Scientist: The target is a DUF1016 N-terminal domain-containing protein from Capnocytophaga, possibly just one domain of it: MKKDTKPLNKNLLSELSVLIENGQQQIVYYANSTLTLVFWQVGKRINEDVLNNERATYGKRIVPMIANELESKYGRNFTEKNIRRMMQFAEVFPDFQIVVPLSRQLSSSSIW

The starting binder is a nanobody, numbered sequentially along its chain: EVQLVESGGGLVQAGGSLRLSCVASGITSRLVFMAWYRQPPGNERDWVATIELRSTKYADSVKGRFTVSRDNAKNTLYLQMNSLEPEDTATYYCWDVFRDIWGQGTLVTVSS

Here is the predicted structure of the unmutated complex.
């Protein structure tokens, strides 16, 4: 039986690397796209709550309180600054049919 | 692991009604962000309705005739379709937007 001394095939490594990197990019892409949709929903729901209240000062009080609770529980994605960005995002893009494909286009960047 | 199965489609005369169901299996949390789409024969898949935590939205062509709802105890999404027209003939799909999972569809045929 011949002893196999053949060096590691660099084409094999390149092909394996392509598979791994493509898969990793899809995982990151999908996660970012999903987070964008979640944050859109969060901003939208807060905007709806603020709009449905009669008192003009409600939003000034409740948004910091929401941020404090959510940041404590879920981490730094939910600072008051990011919560306000989520609210602005949902205000600027109210249409589901626009936001879903937009979230897919923006998923390659860390906008949050 | 998560599956969506639509049912309730069939043949109905114009002016009639059908209720579609979409049963989600393999999940432990509530149905939060779901949509109905339809694909008319030989055409692209069109948006029909969206259901969120506290709101619903409808395509203009179905407003006032279709109602989306959910029963979280049964992990089931519904589409009540009233005053059906021949143009409503399509395969109807449910979509879990956050999970990006589609059902296999249920055919609705509306005869004149």
């Amino acid at each position: 039986m011949k002893k196999d001394t053949k060096p590691l095939n660099k084409n094999l490594l390149s092909e394996l690397s392509v598979l791994i990197e493509n898969g990793q990019q899809q995982i990151v892409y999908y996660a970012n796209s999903t987070l964008t949709l979640v944050f859109w929903q969060v901003g939208k729901r807060i905007n709806e709550d603020v709009l449905n209240n009669e008192r003009a000062t409600y939003g000034k009080r409740i948004v910091p309180m929401i941020a404090n609770e959510l940041e404590s529980k879920y981490g730094r994605n939910f600072t008051e600054k990011n919560i306000r960005r989520m609210m602005q995002f949902a205000e600027v893009f109210p249409d589901f049919q626009i936001v879903v494909p937009l979230s897919r286009q923006l998923s390659s960047s860390s906008i949050w | 692991e998560v599956q969506l199965v639509e049912s309730g489609g069939g043949l109905v005369q114009a002016g009639g009604s059908l209720r579609l169901s979409c049963v989600a299996s393999g999940i432990t949390s509530r149905l939060v962000f779901m949509a109905w789409y339809r694909q008319p024969p030989g055409n692209e898949r069109d948006w029909v309705a969206t259901i969120e935590l506290r709101s619903t939205k409808y395509a203009d062509s179905v407003k006032g005739r279709f109602t989306v709802s959910r029963d979280n105890a049964k992990n089931t999404l519904y589409l009540q379709m009233n005053s059906l027209e021949p143009e409503d003939t399509a395969t109807y799909y449910c979509w879990d937007v956050f999970r990006d999972i589609w059902g296999q569809g249920t055919l609705v045929t509306v005869s004149s």

How does it sit?

Colleague: It lies against the target's helices. Binder Phe33 in CDR1, Thr50 in CDR2, and Trp95 and Val97 in CDR3 gather around target Phe96, while binder Glu52 in CDR2 pairs with target Lys44. All structures and binding effects here are computed, not measured.

Scientist: The first trial combines Phe33→Asn, Glu52→Ile and Trp95→Tyr. Phe33 rests on target Trp40, Gln41 and Phe96. Glu52 has a hydrogen bond to target Gln41 besides its salt bridge, and Trp95 covers target Phe96 and Val100. What happens?

Colleague: Predicted affinity decreases, and no reliable pose emerges. Losing aromatic surface and a charge pair could both matter, but their effects can't be separated.

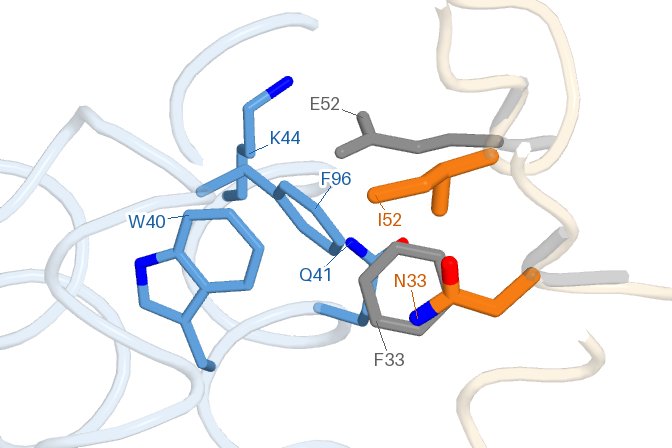
Glu52→Ile and Phe33→Asn overlaid on the earlier pose near target Trp40, Gln41, Lys44 and Phe96, with old side chains gray, new ones orange and target residues blue. Each close-up shows one of several predicted models, with close polar atoms joined by dashes; the description keeps to bonds found in a majority of the models.

Scientist: What about Phe33→Tyr, Thr50→Trp and Asp100→Glu? Phe33 has those same contacts, Thr50 touches target Phe96, and Asp100 in CDR3 forms a salt bridge with target Arg104.

Colleague: The calculation disfavors them and leaves the pose uncertain. All three side chains grow, so crowding is one possibility.

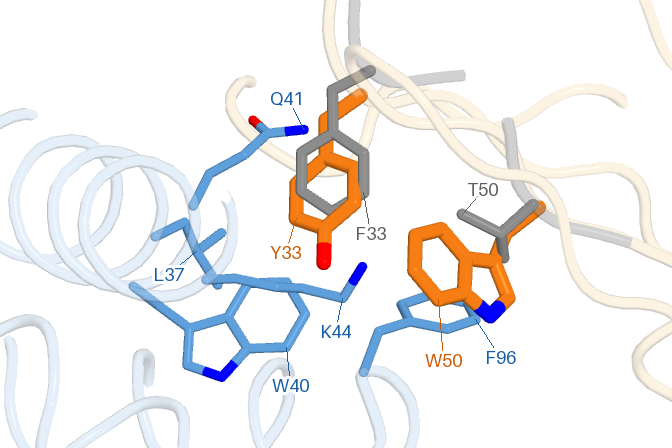
Phe33→Tyr and Thr50→Trp with target Leu37, Trp40, Gln41 and Phe96.

Scientist: Next come Arg54→Glu, Phe98→Glu and Arg99→Phe. Arg54 in CDR2 lies against the like-charged target Arg45. In CDR3, Phe98 covers target Leu37, Val38 and Gln41, and Arg99 has no stable partner.

Colleague: This variant is predicted to bind more weakly, with no dependable placement. Putting a charge beside leucine and valine may outweigh any relief of the arginine repulsion.

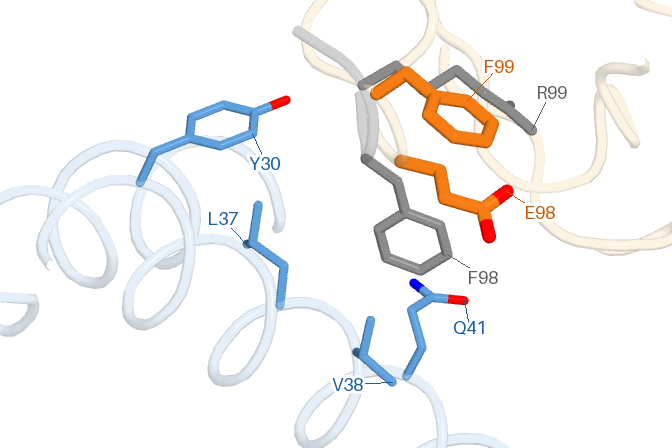
Phe98→Glu and Arg99→Phe overlaid on the earlier pose near target Leu37, Val38 and Gln41.

Scientist: And Thr28→Lys, Val32→Ala and Val97→Ile? The two CDR1 residues make no lasting contact, and Val97 meets target Phe96.

Colleague: They are expected to reduce affinity. The pose is unresolved, and the contacts don't single out a cause.

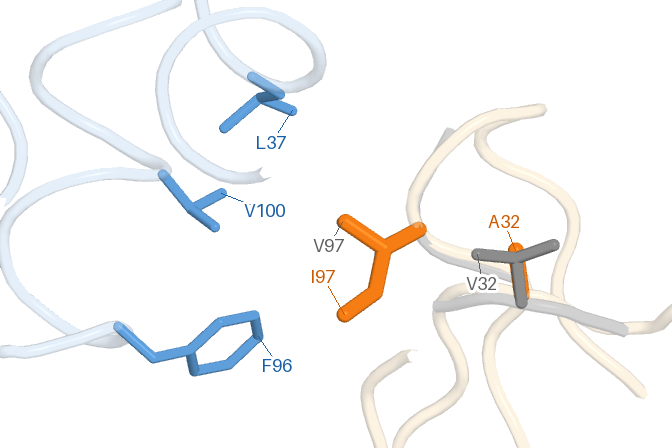
Val97→Ile and Val32→Ala overlaid on the earlier pose near target Leu37, Phe96 and Val100.

Scientist: How does Arg30→Gln fare alone? Arg30, in CDR1, has no regular contact with the target.

Colleague: Predicted affinity is essentially unchanged, so the starting design remains the current lead. Glutamine finds no partner either, which probably explains the indifference.

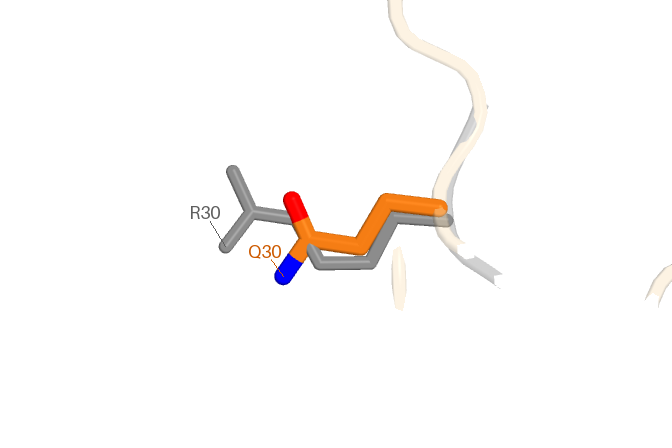
Arg30→Gln, with no target residue near enough to draw.

Scientist: What about Leu53→Ile, at a CDR2 position also without a steady contact?

Colleague: The calculation favors it, and it becomes the current lead. Ile53 makes no steady contact either, and binder Ser55 loses its hydrogen bond to target Lys44, so contacts don't explain the gain. Isoleucine branches closer to the backbone, which might influence the loop's shape.

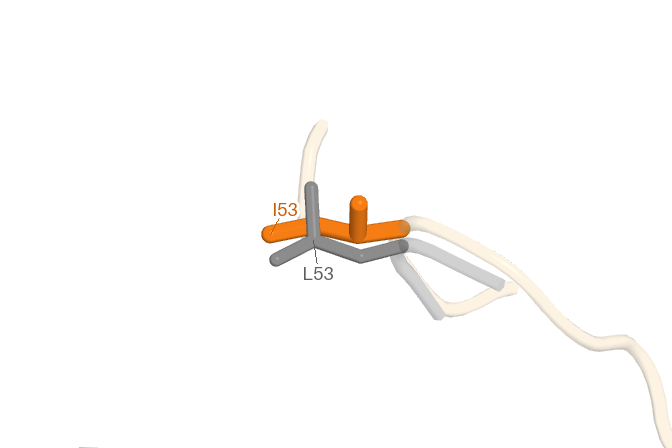
Leu53→Ile, with no target residue within drawing range.

Scientist: On that lead, take Phe98→Gly. The ring lies over target Leu37, Val38 and Gln41.

Colleague: Predicted affinity decreases sharply, and the pose becomes unreliable. Glycine removes the side chain and loosens the backbone, and this version of the binder apparently can't compensate.

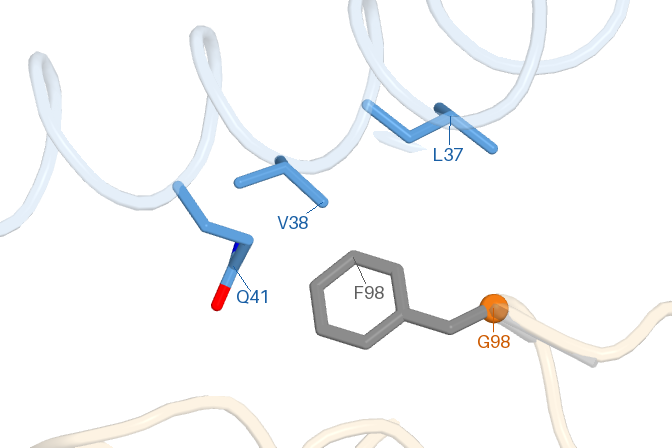
Phe98→Gly overlaid on the earlier pose near target Leu37, Val38 and Gln41.

Scientist: And Phe33→Ile, replacing the ring against target Trp40, Gln41 and Phe96?

Colleague: It is predicted to bind far more weakly, without a trustworthy pose. Isoleucine is still hydrophobic, so the site seems to need phenylalanine's flat shape too.

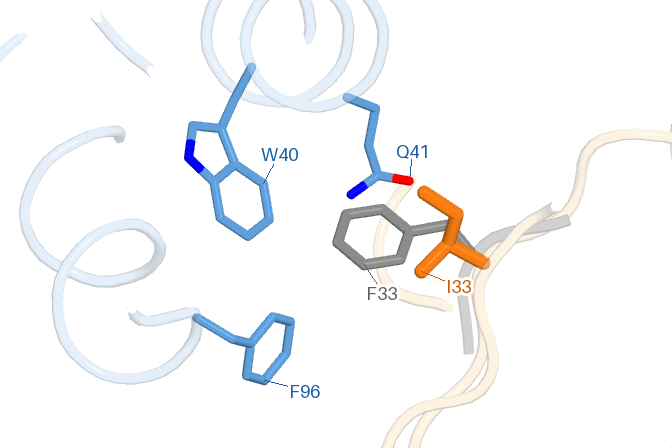
Phe33→Ile overlaid on the earlier pose near target Trp40, Gln41 and Phe96.

Scientist: What does Ser55→Trp do? This CDR2 serine only grazes target Lys44 and Glu48.

Colleague: It is strongly disfavored by the calculation, and no clear pose results. A bulky ring may fit poorly along this charged edge.

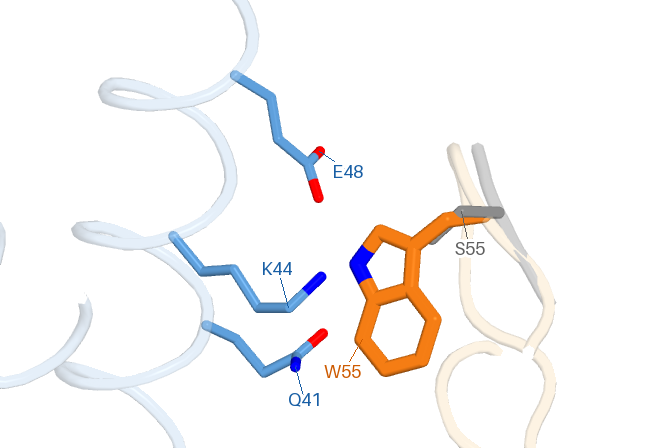
Ser55→Trp overlaid on the earlier pose near target Gln41, Lys44 and Glu48.

Scientist: Now Arg30→Gln, Val32→Ile and Phe98→Gly. Neither CDR1 residue holds a contact, while Phe98 covers target Leu37, Val38 and Gln41.

Colleague: Together they are expected to reduce affinity greatly, and the placement is uncertain. That resembles Phe98→Gly alone, suggesting the CDR1 edits don't make up for the ring.

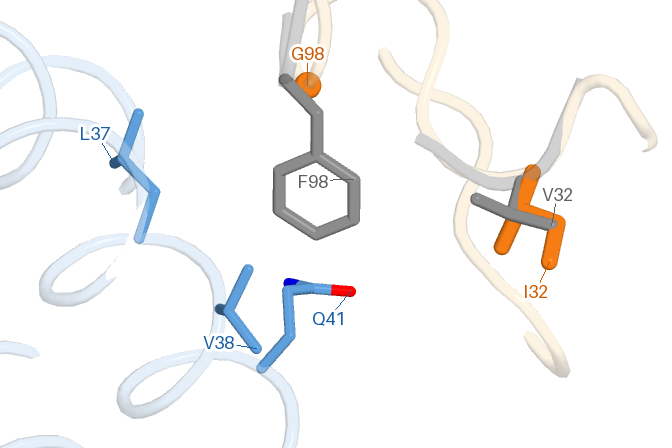
Phe98→Gly and Val32→Ile overlaid on the earlier pose near target Leu37, Val38 and Gln41.

Scientist: What about Thr50→Val, Lys57→Ser and Phe98→Gly? Thr50 touches target Phe96, Lys57 in CDR2 has no steady partner, and Phe98 sits on that same patch.

Colleague: Predicted affinity increases greatly, making this the current lead. The pose shifts. Val50 stays on target Phe96, Ser57 has no steady contact, and Gly98 just brushes target Asn22, Gly23, Thr34 and Val38. Binder Phe33 now reaches target Leu37, binder Glu52 meets target Trp40, and binder Ile53 meets target Gln41. Binder Glu52 also escapes the like charge of target Glu48. However, binder Tyr37 leaves target Phe96, and binder Asp100 loses its salt bridge.

Valine replaces threonine's hydroxyl with a methyl, which should suit an aromatic neighbor, and glycine may make room for the shift. No edit gets individual credit, but the effect of Phe98→Gly evidently depends on its company.

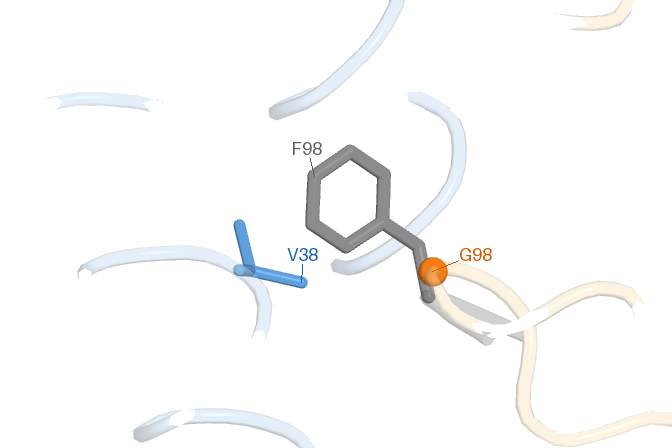
Phe98→Gly near target Val38, with the old binder overlaid on the new pose.

Scientist: From there, take Ile53→Asn. Ile53 now nestles against target Glu15, Leu19, Gln41 and Arg45.

Colleague: The variant is predicted to bind much more weakly and has no convincing pose. A polar amide is probably a poor match for leucine and the carbon stems of the other three.

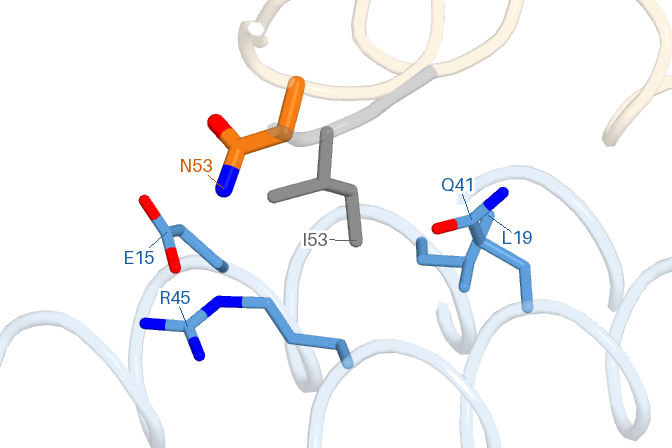
Ile53→Asn overlaid on the earlier pose near target Glu15, Leu19, Gln41 and Arg45.

Scientist: And Arg99→Lys? Arg99 now lies against target Asn22 and hydrogen-bonds to it.

Colleague: Predicted affinity decreases. Lysine still touches target Asn22, but the hydrogen bond is gone. Since the charge is kept, arginine's reach and extra donors are the likely difference.

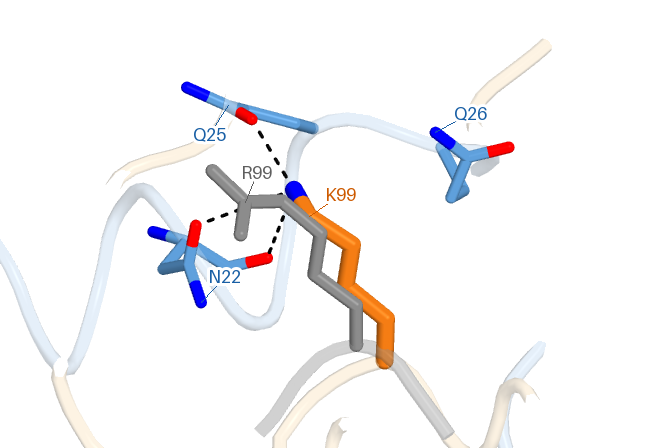
Arg99→Lys with target Asn22, Gln25 and Gln26.

Scientist: Next are Val32→Glu, Glu52→Asp and Ser55→Thr. Val32 rests on target Val18 and Leu19. Glu52 touches target Trp40 and bonds with target Gln41 and Lys44, while Ser55 skims target Lys44 and Glu48.

Colleague: The calculation strongly disfavors the set, with no reliable pose. Glu32 would bring charge to a hydrophobic patch, and Asp52 may be too short for its partners.

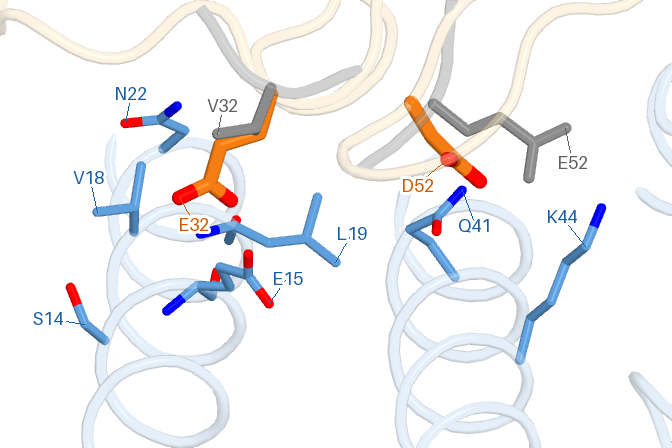
Glu52→Asp and Val32→Glu overlaid on the earlier pose near target Val18, Leu19, Gln41 and Lys44.

Scientist: What about Val50→Leu, Glu52→Phe and Arg99→Ala? Val50 meets target Phe96, Glu52 bonds with target Gln41 and Lys44, and Arg99 with target Asn22.

Colleague: They are expected to reduce affinity severely, and the pose is in doubt. Neither phenylalanine nor alanine can make those side-chain bonds, which may be the cause. Leucine's own effect is unknown.

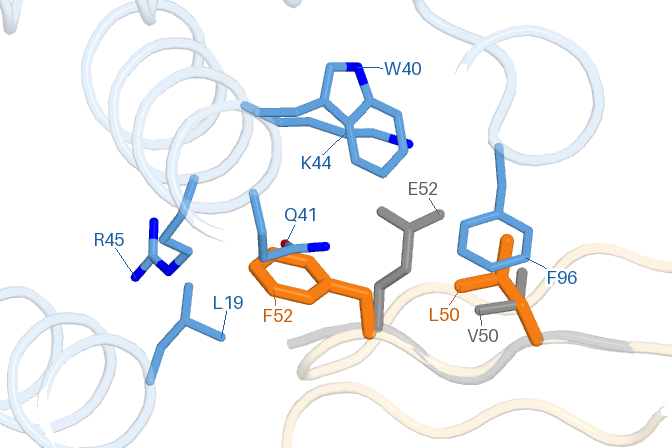
Glu52→Phe and Val50→Leu overlaid on the earlier pose near target Trp40, Gln41, Lys44 and Phe96.

Scientist: And Glu52→Asp, Ile53→Val and Arg99→Val? Glu52 and Arg99 have those same bonds, and Ile53 contacts target Glu15, Leu19, Gln41 and Arg45.

Colleague: Much weaker binding is predicted, with no settled placement. Every side chain shortens, so several contacts may fall out of reach together.

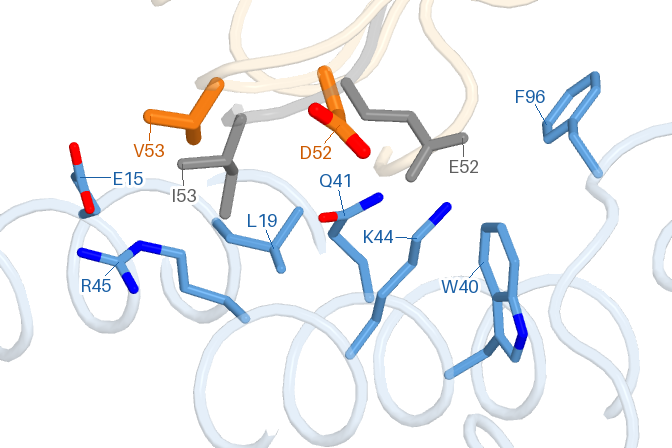
Glu52→Asp and Ile53→Val overlaid on the earlier pose near target Leu19, Gln41, Lys44 and Arg45.

Scientist: How about Phe33→Ser, Val50→Asn and Glu52→Ser? Phe33 touches target Leu19, Leu37, Trp40, Gln41 and Phe96. Val50 shares target Phe96, and Glu52 bonds with target Gln41 and Lys44.

Colleague: Predicted affinity decreases steeply, and the pose can't be trusted. Small polar groups probably leave the hydrophobic center poorly covered, and the salt bridge is no longer possible.

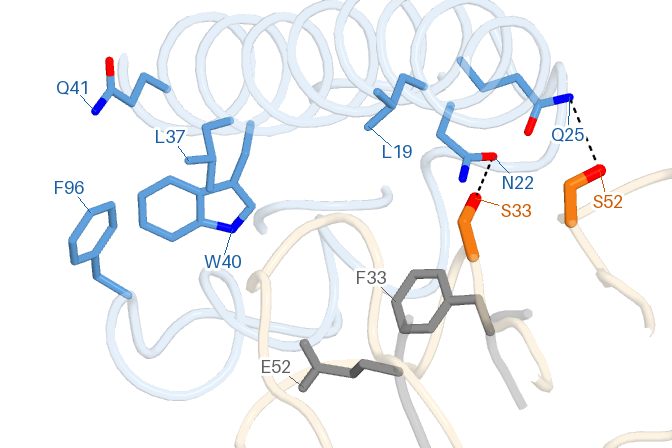
Phe33→Ser and Glu52→Ser with target Leu19, Leu37, Trp40, Gln41 and Phe96.

Scientist: Which design comes out best overall?

Colleague: The one carrying Thr50→Val, Leu53→Ile, Lys57→Ser and Phe98→Gly. It is predicted to bind far more tightly than the start, though its interface is modelled with only moderate confidence. Its sequence is: EVQLVESGGGLVQAGGSLRLSCVASGITSRLVFMAWYRQPPGNERDWVAVIEIRSTSYADSVKGRFTVSRDNAKNTLYLQMNSLEPEDTATYYCWDVGRDIWGQGTLVTVSS

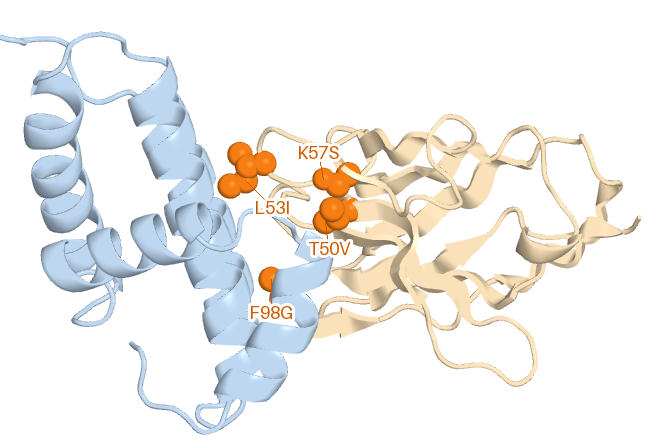
The whole final complex, with the target pale blue, the binder pale orange and side chains that differ from the start as orange spheres.

Scientist: So what does this target want from a binder?

Colleague: The predictions favor hydrophobic cover for target Leu37, Trp40 and Phe96, supplied by binder Phe33 along with Trp47, Val50, Trp95 and Val97. Binder Val32 and Ile53 extend that cover to target Leu19. Around it, they favor long polar side chains: binder Glu52 for target Gln41 and Lys44, and binder Arg99 for target Asn22. Binder Arg54 adds a salt bridge to target Glu15, and binder Asp100 a hydrogen bond to target Thr34.

Single edits argue against isoleucine at binder position 33, asparagine at 53 and lysine at 99, and against tryptophan at 55 in the earlier pose. Every variant replacing binder Glu52 is disfavored, though always alongside other edits. Glycine at binder position 98 is favored only together with Val50 and Ser57, so those three are best kept as a set.